Interviewer: The site features a tyrosine on one of the target's strands, with a tryptophan and a histidine nearby. The target is a permease from Paenibacillus thiaminolyticus, possibly just one domain: MSISKTEPEEIEIYNVNSMSMNSGEEDRLLVVLTEPIHLRTIDEAISSARPVEGVAKVAQPHFRIHYNNTNYYVWLSKDEQYGAFMNADQSHTLYSLSDRSINQLQELFNDLHLWREPAGSGTGGGS

The starting binder is a nanobody: QVQLQESGGGLVQPGGSLRLSCAASGTISRIRLDGWYRQAPGKERELVASIMSEPMTSYAESVEGRFTISRDNVKNTLYLQMNSLKPEDTAMYYCRDKNTKSWGQGTQVTVSS

How do they meet?

Designer: That tyrosine is the target's Y82, and the binder's CDR2 loop rests against it while pairing backbone to backbone with target V55 and K57. Numbering is sequential along each chain, with no antibody scheme. All the complexes are models, so every outcome is a prediction rather than a measurement.

Interviewer: Each step mutates the best design so far, the template. By your estimate, do P55E, M56V and S58A together strengthen, weaken or preserve binding?

Designer: They strengthen it, by this estimate, and become the template. Unlike proline, binder E55 has a backbone NH to offer, and it forms a backbone hydrogen bond with target A59, plus a hydrogen bond to target H62. V56 keeps target V58 and W75 from methionine's wider reach, while A58 gives up a hydrogen bond to target E53. Extended backbone pairing may help, but no mutation is isolated.

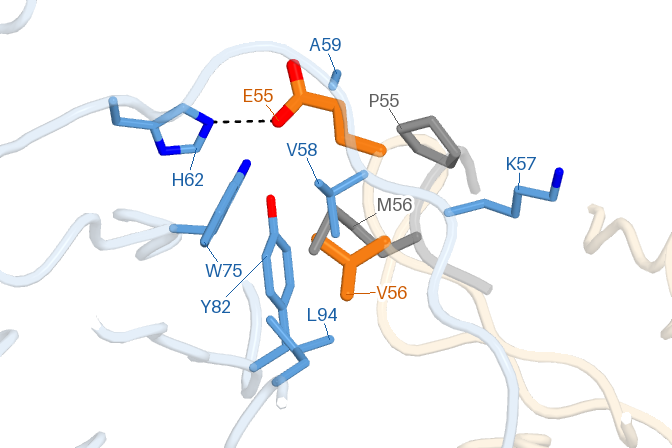
M56V and P55E near target A59, H62 and W75, with old side chains gray, new ones orange and target residues blue. Only one of the repeated predictions is pictured each time, with dashes for its possible hydrogen bonds; the text follows the consensus of the predictions, so the two can differ.

Interviewer: Does the K98N variant hold onto the target as well?

Designer: No, it is predicted to hold less well, so the template stays. The CDR3 lysine only grazes target D99, and asparagine makes no lasting contact. Binder R32 also stops leaning on target Q81, which may contribute.

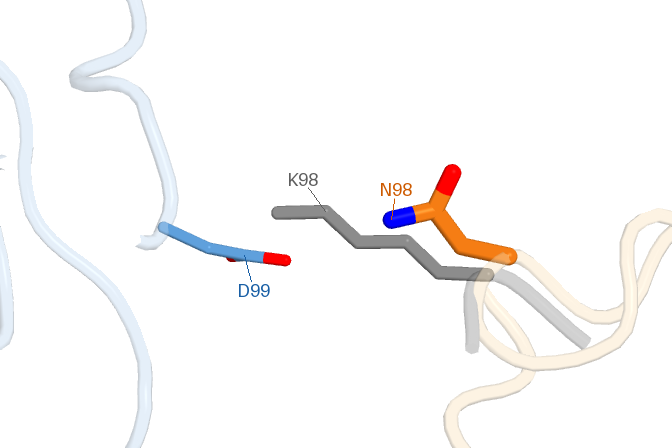
K98N beside target D99.

Interviewer: Is the variant with M52I and Y59H a stronger binder than the template?

Designer: Yes, stronger in the prediction, and both mutations carry forward. Binder I52 keeps target A84 and S96 and adds Y82. H59 trades tyrosine's contact with target K57 for a closer association with target V55, including another hydrogen bond to its backbone. Together these apparently outweigh binder E64 losing its salt bridge to target K57.

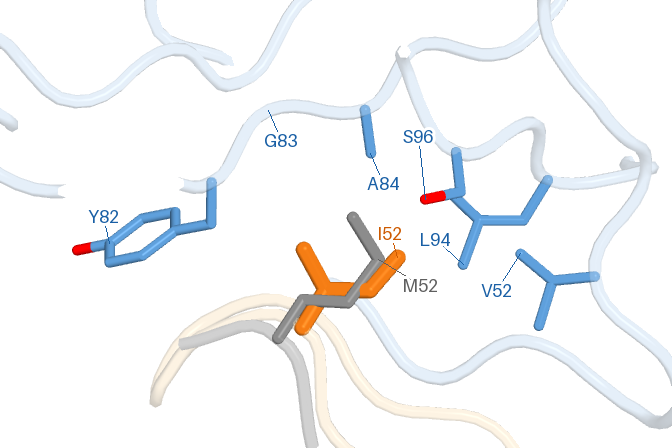
M52I among target Y82, A84 and S96.

Interviewer: Is L33Y with T57S worth synthesizing for tighter binding?

Designer: No, it is expected to bind worse, and we keep the template. Binder Y33, in CDR1, gains a backbone hydrogen bond to target Y82, and binder R71 and N73 reach target E80. S57 still pairs with target K57 but loses threonine's additional bond to that backbone, a possible cost.

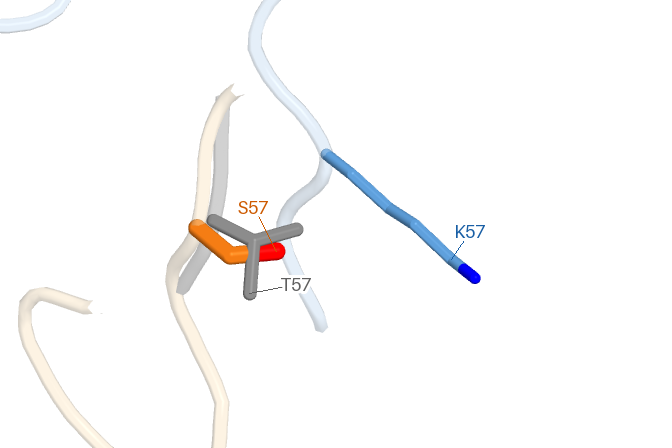
T57S beside target K57.

Interviewer: Are I52L, V56F and H59W together likely to gain or lose affinity?

Designer: They are predicted to lose a great deal, so they are dropped. The model finds no reliable placement, leaving no new contacts to read. The template's V56 sits against target W75 and L94, and H59 against target V55. Larger rings might crowd those spots, but that is a guess.

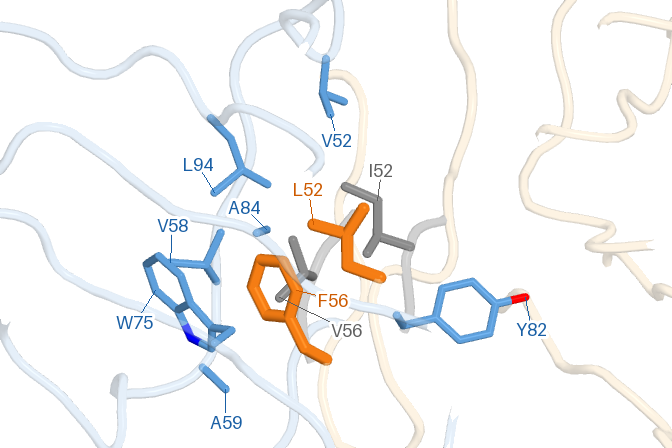
V56F and I52L with target W75, Y82, A84 and L94.

Interviewer: What would you anticipate from L33Y alone?

Designer: A predicted decline, so leucine stays. Neither side chain touches the target steadily, and binder I52 even gains target V52. The contacts don't explain this one.

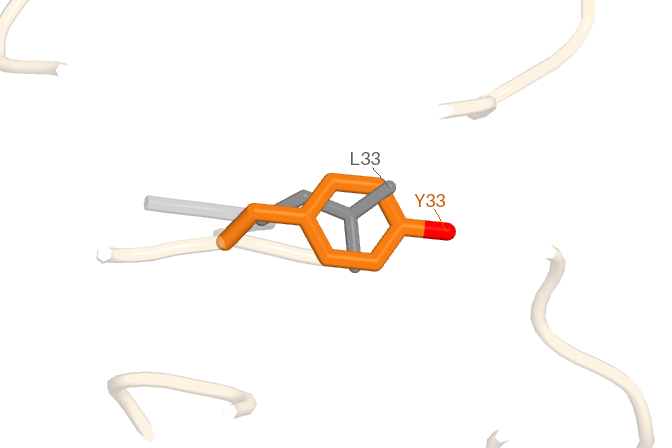
L33Y, with no target residue close enough to draw.

Interviewer: What is your estimate for R32G, L33Y and T57S combined?

Designer: Weaker binding, by this estimate, and none is kept. Glycine removes binder R32's salt bridge to target D99 and its hydrogen bond to the backbone of target Q81. S57 again loses the extra bond to target K57. Since L33Y is unfavorable alone, I can't assign the loss to either change.

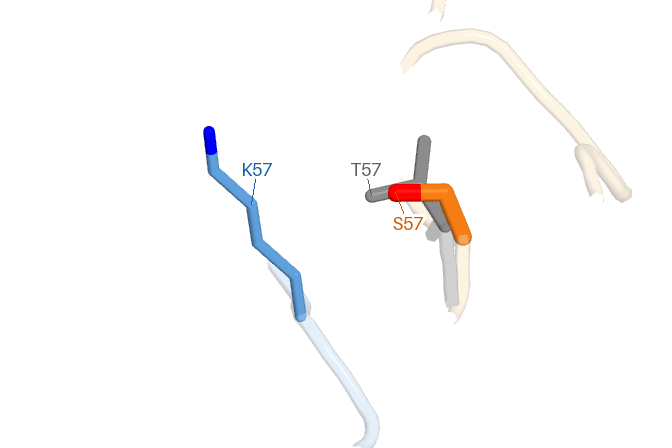
T57S next to target K57.

Interviewer: Does the S53N variant hold on as well as the template?

Designer: No, far less well in the model, so serine remains. Asparagine still meets target Y82, but binder H59 loses its close fit and extra hydrogen bond at target V55. Perhaps a larger residue here displaces the whole loop.

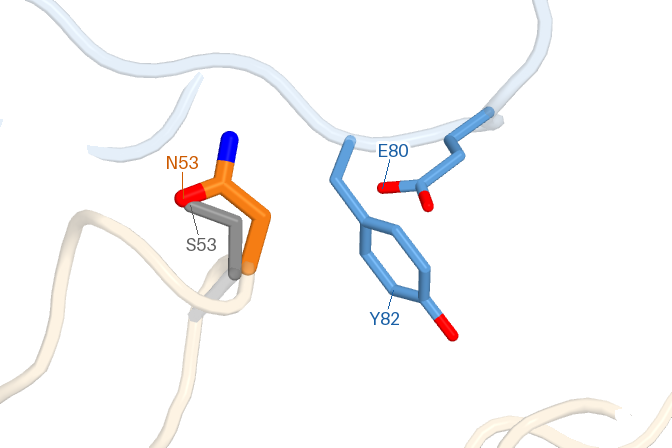
S53N near target E80 and Y82.

Interviewer: Is E55Y a stronger binder?

Designer: No, it is computed to be much weaker and is set aside. Tyrosine preserves the backbone bond with target A59 and reaches target W75, but loses the bond to target H62. Binder E54 also ends up near target E80, like charge against like. Added aromatic contact seems a poor exchange.

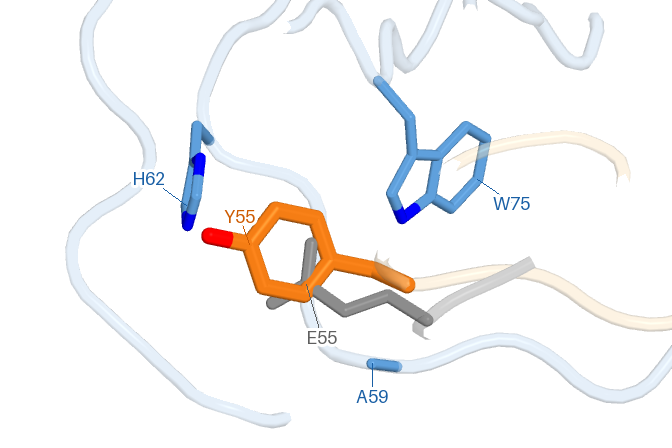
E55Y with target A59, H62 and W75.

Interviewer: Would R32F, S53F and E55D together be worth making?

Designer: No, that variant is predicted to bind far worse, and the template stands. Both phenylalanines touch target Y82, while binder I52 loses it. F32 cannot make arginine's polar bonds, and D55, a carbon shorter than glutamate, no longer bonds to target H62. Any of these could matter.

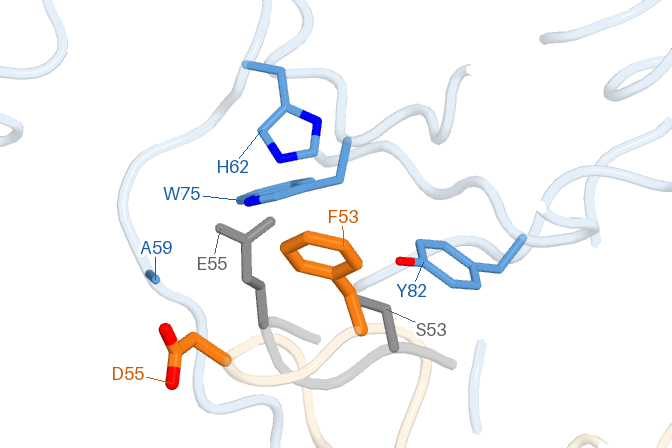
E55D and S53F near target A59, H62 and Y82.

Interviewer: Is S53R likely to gain or lose affinity?

Designer: It is expected to lose heavily, so it is discarded. No trustworthy arrangement of the complex emerges. Together with asparagine's result, that suggests little room beside target Y82.

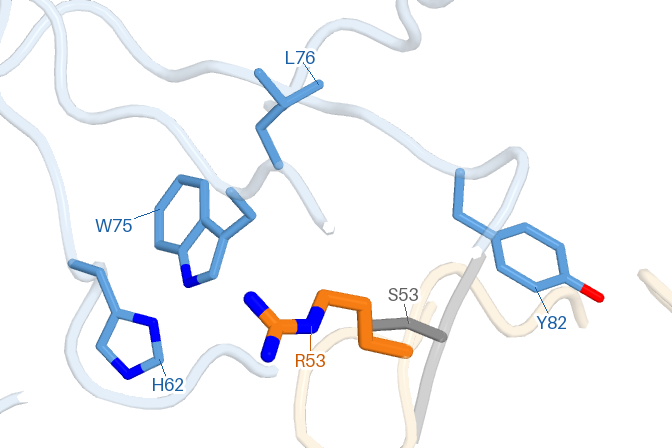
S53R with target H62, W75, L76 and Y82.

Interviewer: What outcome would you anticipate from K98E?

Designer: A predicted improvement, making this the new template. Lysine brushes target S96 and D99, whereas glutamate has no steady partner. The contacts offer no explanation, and simply removing lysine is unlikely to be the reason, since asparagine fared worse earlier.

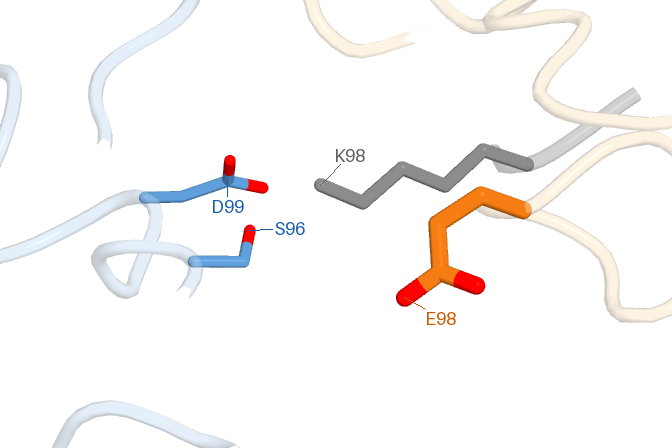
K98E near target S96 and D99.

Interviewer: Do R32L, S53N and T57M together strengthen, weaken or preserve binding?

Designer: They weaken it greatly, by this estimate, and are not kept. The binder cannot be placed with confidence. Leucine cannot form a salt bridge with target D99, and methionine lacks threonine's hydroxyl, but S53N was already very damaging alone and might suffice.

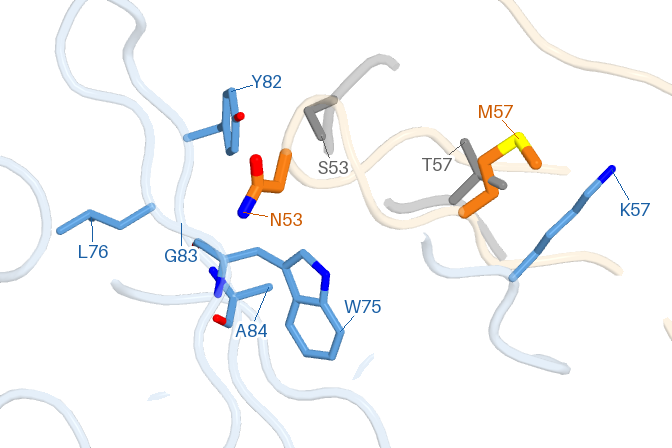
T57M and S53N, laid onto the earlier design's pose, near target K57, W75 and Y82.

Interviewer: Does the I52F variant still hold on as well?

Designer: No, its predicted hold is much poorer, so isoleucine stays. The ring leaves target A84 and S96 for target V52, Y82 and L94, and binder T57 loses its extra bond to target K57. I infer that it fits isoleucine's spot badly and disturbs the neighboring strand.

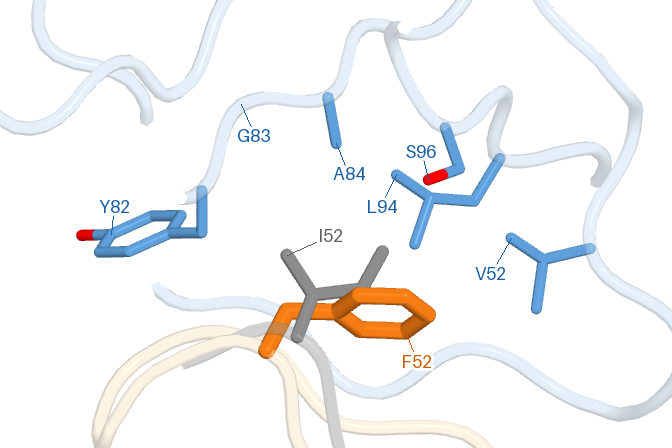
I52F among target V52, Y82, A84, L94 and S96.

Interviewer: Is the variant with E55L, V56I and A58V stronger than the template?

Designer: No, far weaker as modeled, and we leave it. All three make more nonpolar contact: L55 with target W75, I56 with target V58, and the binder's own V58 with target V52, G54 and A56. Yet the hydrogen bond to target H62 disappears, as do binder R32's salt bridge and binder L47's contact with target E53. The added bulk may shift the binder.

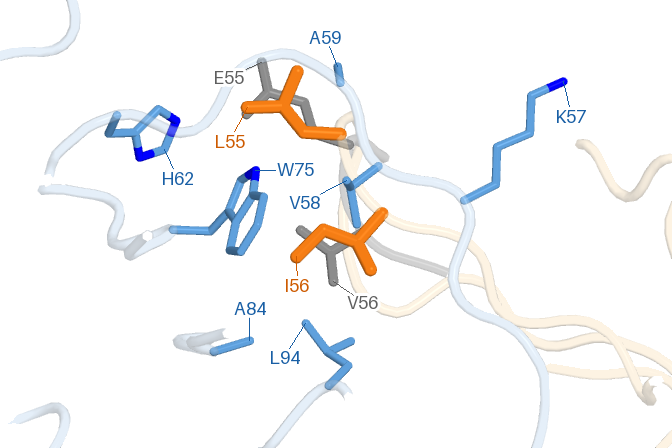
E55L and V56I near target V58, H62, W75 and L94.

Interviewer: Is D34M with V56I and H59Y worth synthesizing?

Designer: No, it is predicted to bind worse, so the template is unchanged. Binder position 34 has no steady contact either way. I56 adds target Y82, and binder E55 bonds to it too. Y59 returns to target K57 and forfeits histidine's extra bond at target V55, which fits a preference for histidine without isolating it.

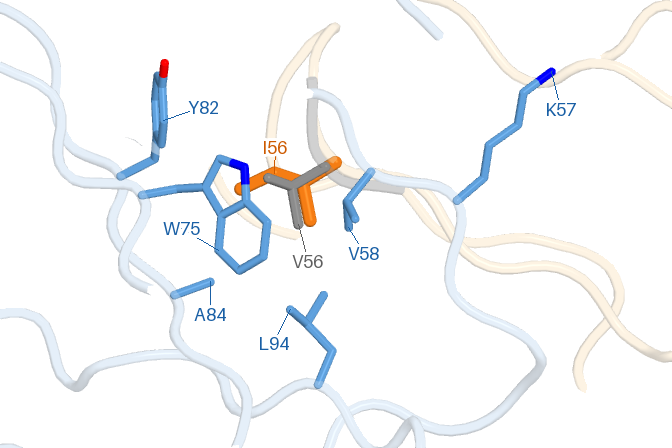
V56I with target W75, Y82 and L94.

Interviewer: Are I52Q and E55L together likely to gain or lose affinity?

Designer: They are expected to lose a lot, and neither carries forward. Binder Q52 makes new hydrogen bonds with target G83 and S96. However, L55 cannot bond to target H62, binder S53 leaves target Y82, and binder T57 loses its extra bond. The new bonds apparently don't compensate.

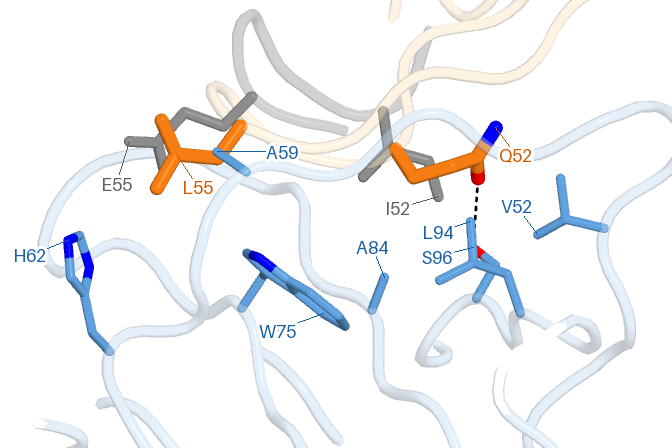
I52Q and E55L near target H62, W75, A84 and S96.

Interviewer: And what would you anticipate from E55R?

Designer: A large predicted decline, so glutamate stays. Arginine keeps the bonds to target A59 and H62 and adds target W75 and the backbone of Q60, while binder T57 again loses its extra bond. A bond to H62 is evidently not enough, so glutamate's size or charge probably matters too.

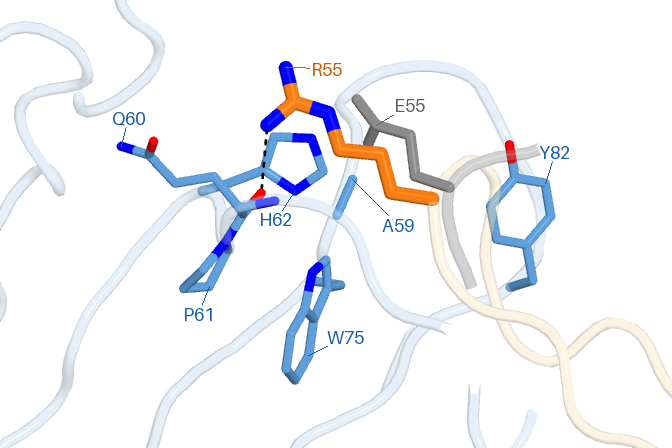
E55R with target A59, Q60, H62 and W75.

Interviewer: Which design comes out best overall?

Designer: The one carrying M52I, P55E, M56V, S58A, Y59H and K98E: QVQLQESGGGLVQPGGSLRLSCAASGTISRIRLDGWYRQAPGKERELVASIISEEVTAHAESVEGRFTISRDNVKNTLYLQMNSLKPEDTAMYYCRDENTKSWGQGTQVTVSS

It is predicted to bind far better than the start, with a confidently modeled interface, although binder K101 sits near the similarly charged target R50.

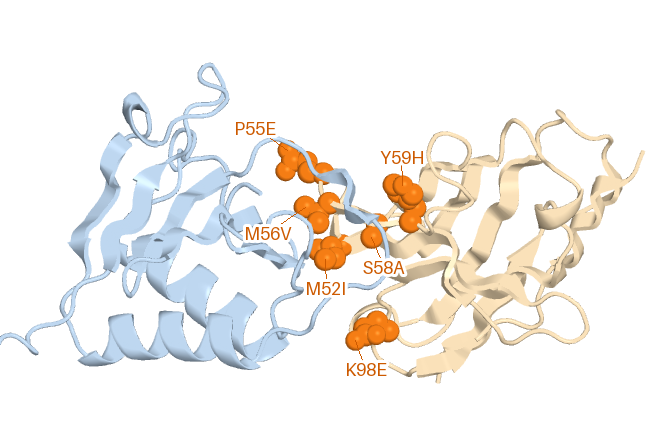
The final complex, with the target pale blue, the binder pale orange and side chains that differ from the start as orange spheres.

Interviewer: So what does this target want from a binder?

Designer: The predictions favor a CDR2 whose positions 55, 57 and 59 pair with the backbone of target A59, K57 and V55. They favor glutamate at 55 for target H62, and threonine at 57 and histidine at 59 for their extra hydrogen bonds. Compact side chains fill in: I52 against target A84 and S96, S53 against target Y82, and V56 against target W75 and L94. Binder R32 adds a salt bridge to target D99, and E98 is favored for unclear reasons. Support for 32, 56, 57 and 59 comes only from combined mutations.

The predictions argue against enlarging 53, phenylalanine at 52, tyrosine or arginine at 55, and tyrosine at 33. Here, extra contacts often accompany weaker predicted binding when the existing hydrogen bonds are disturbed.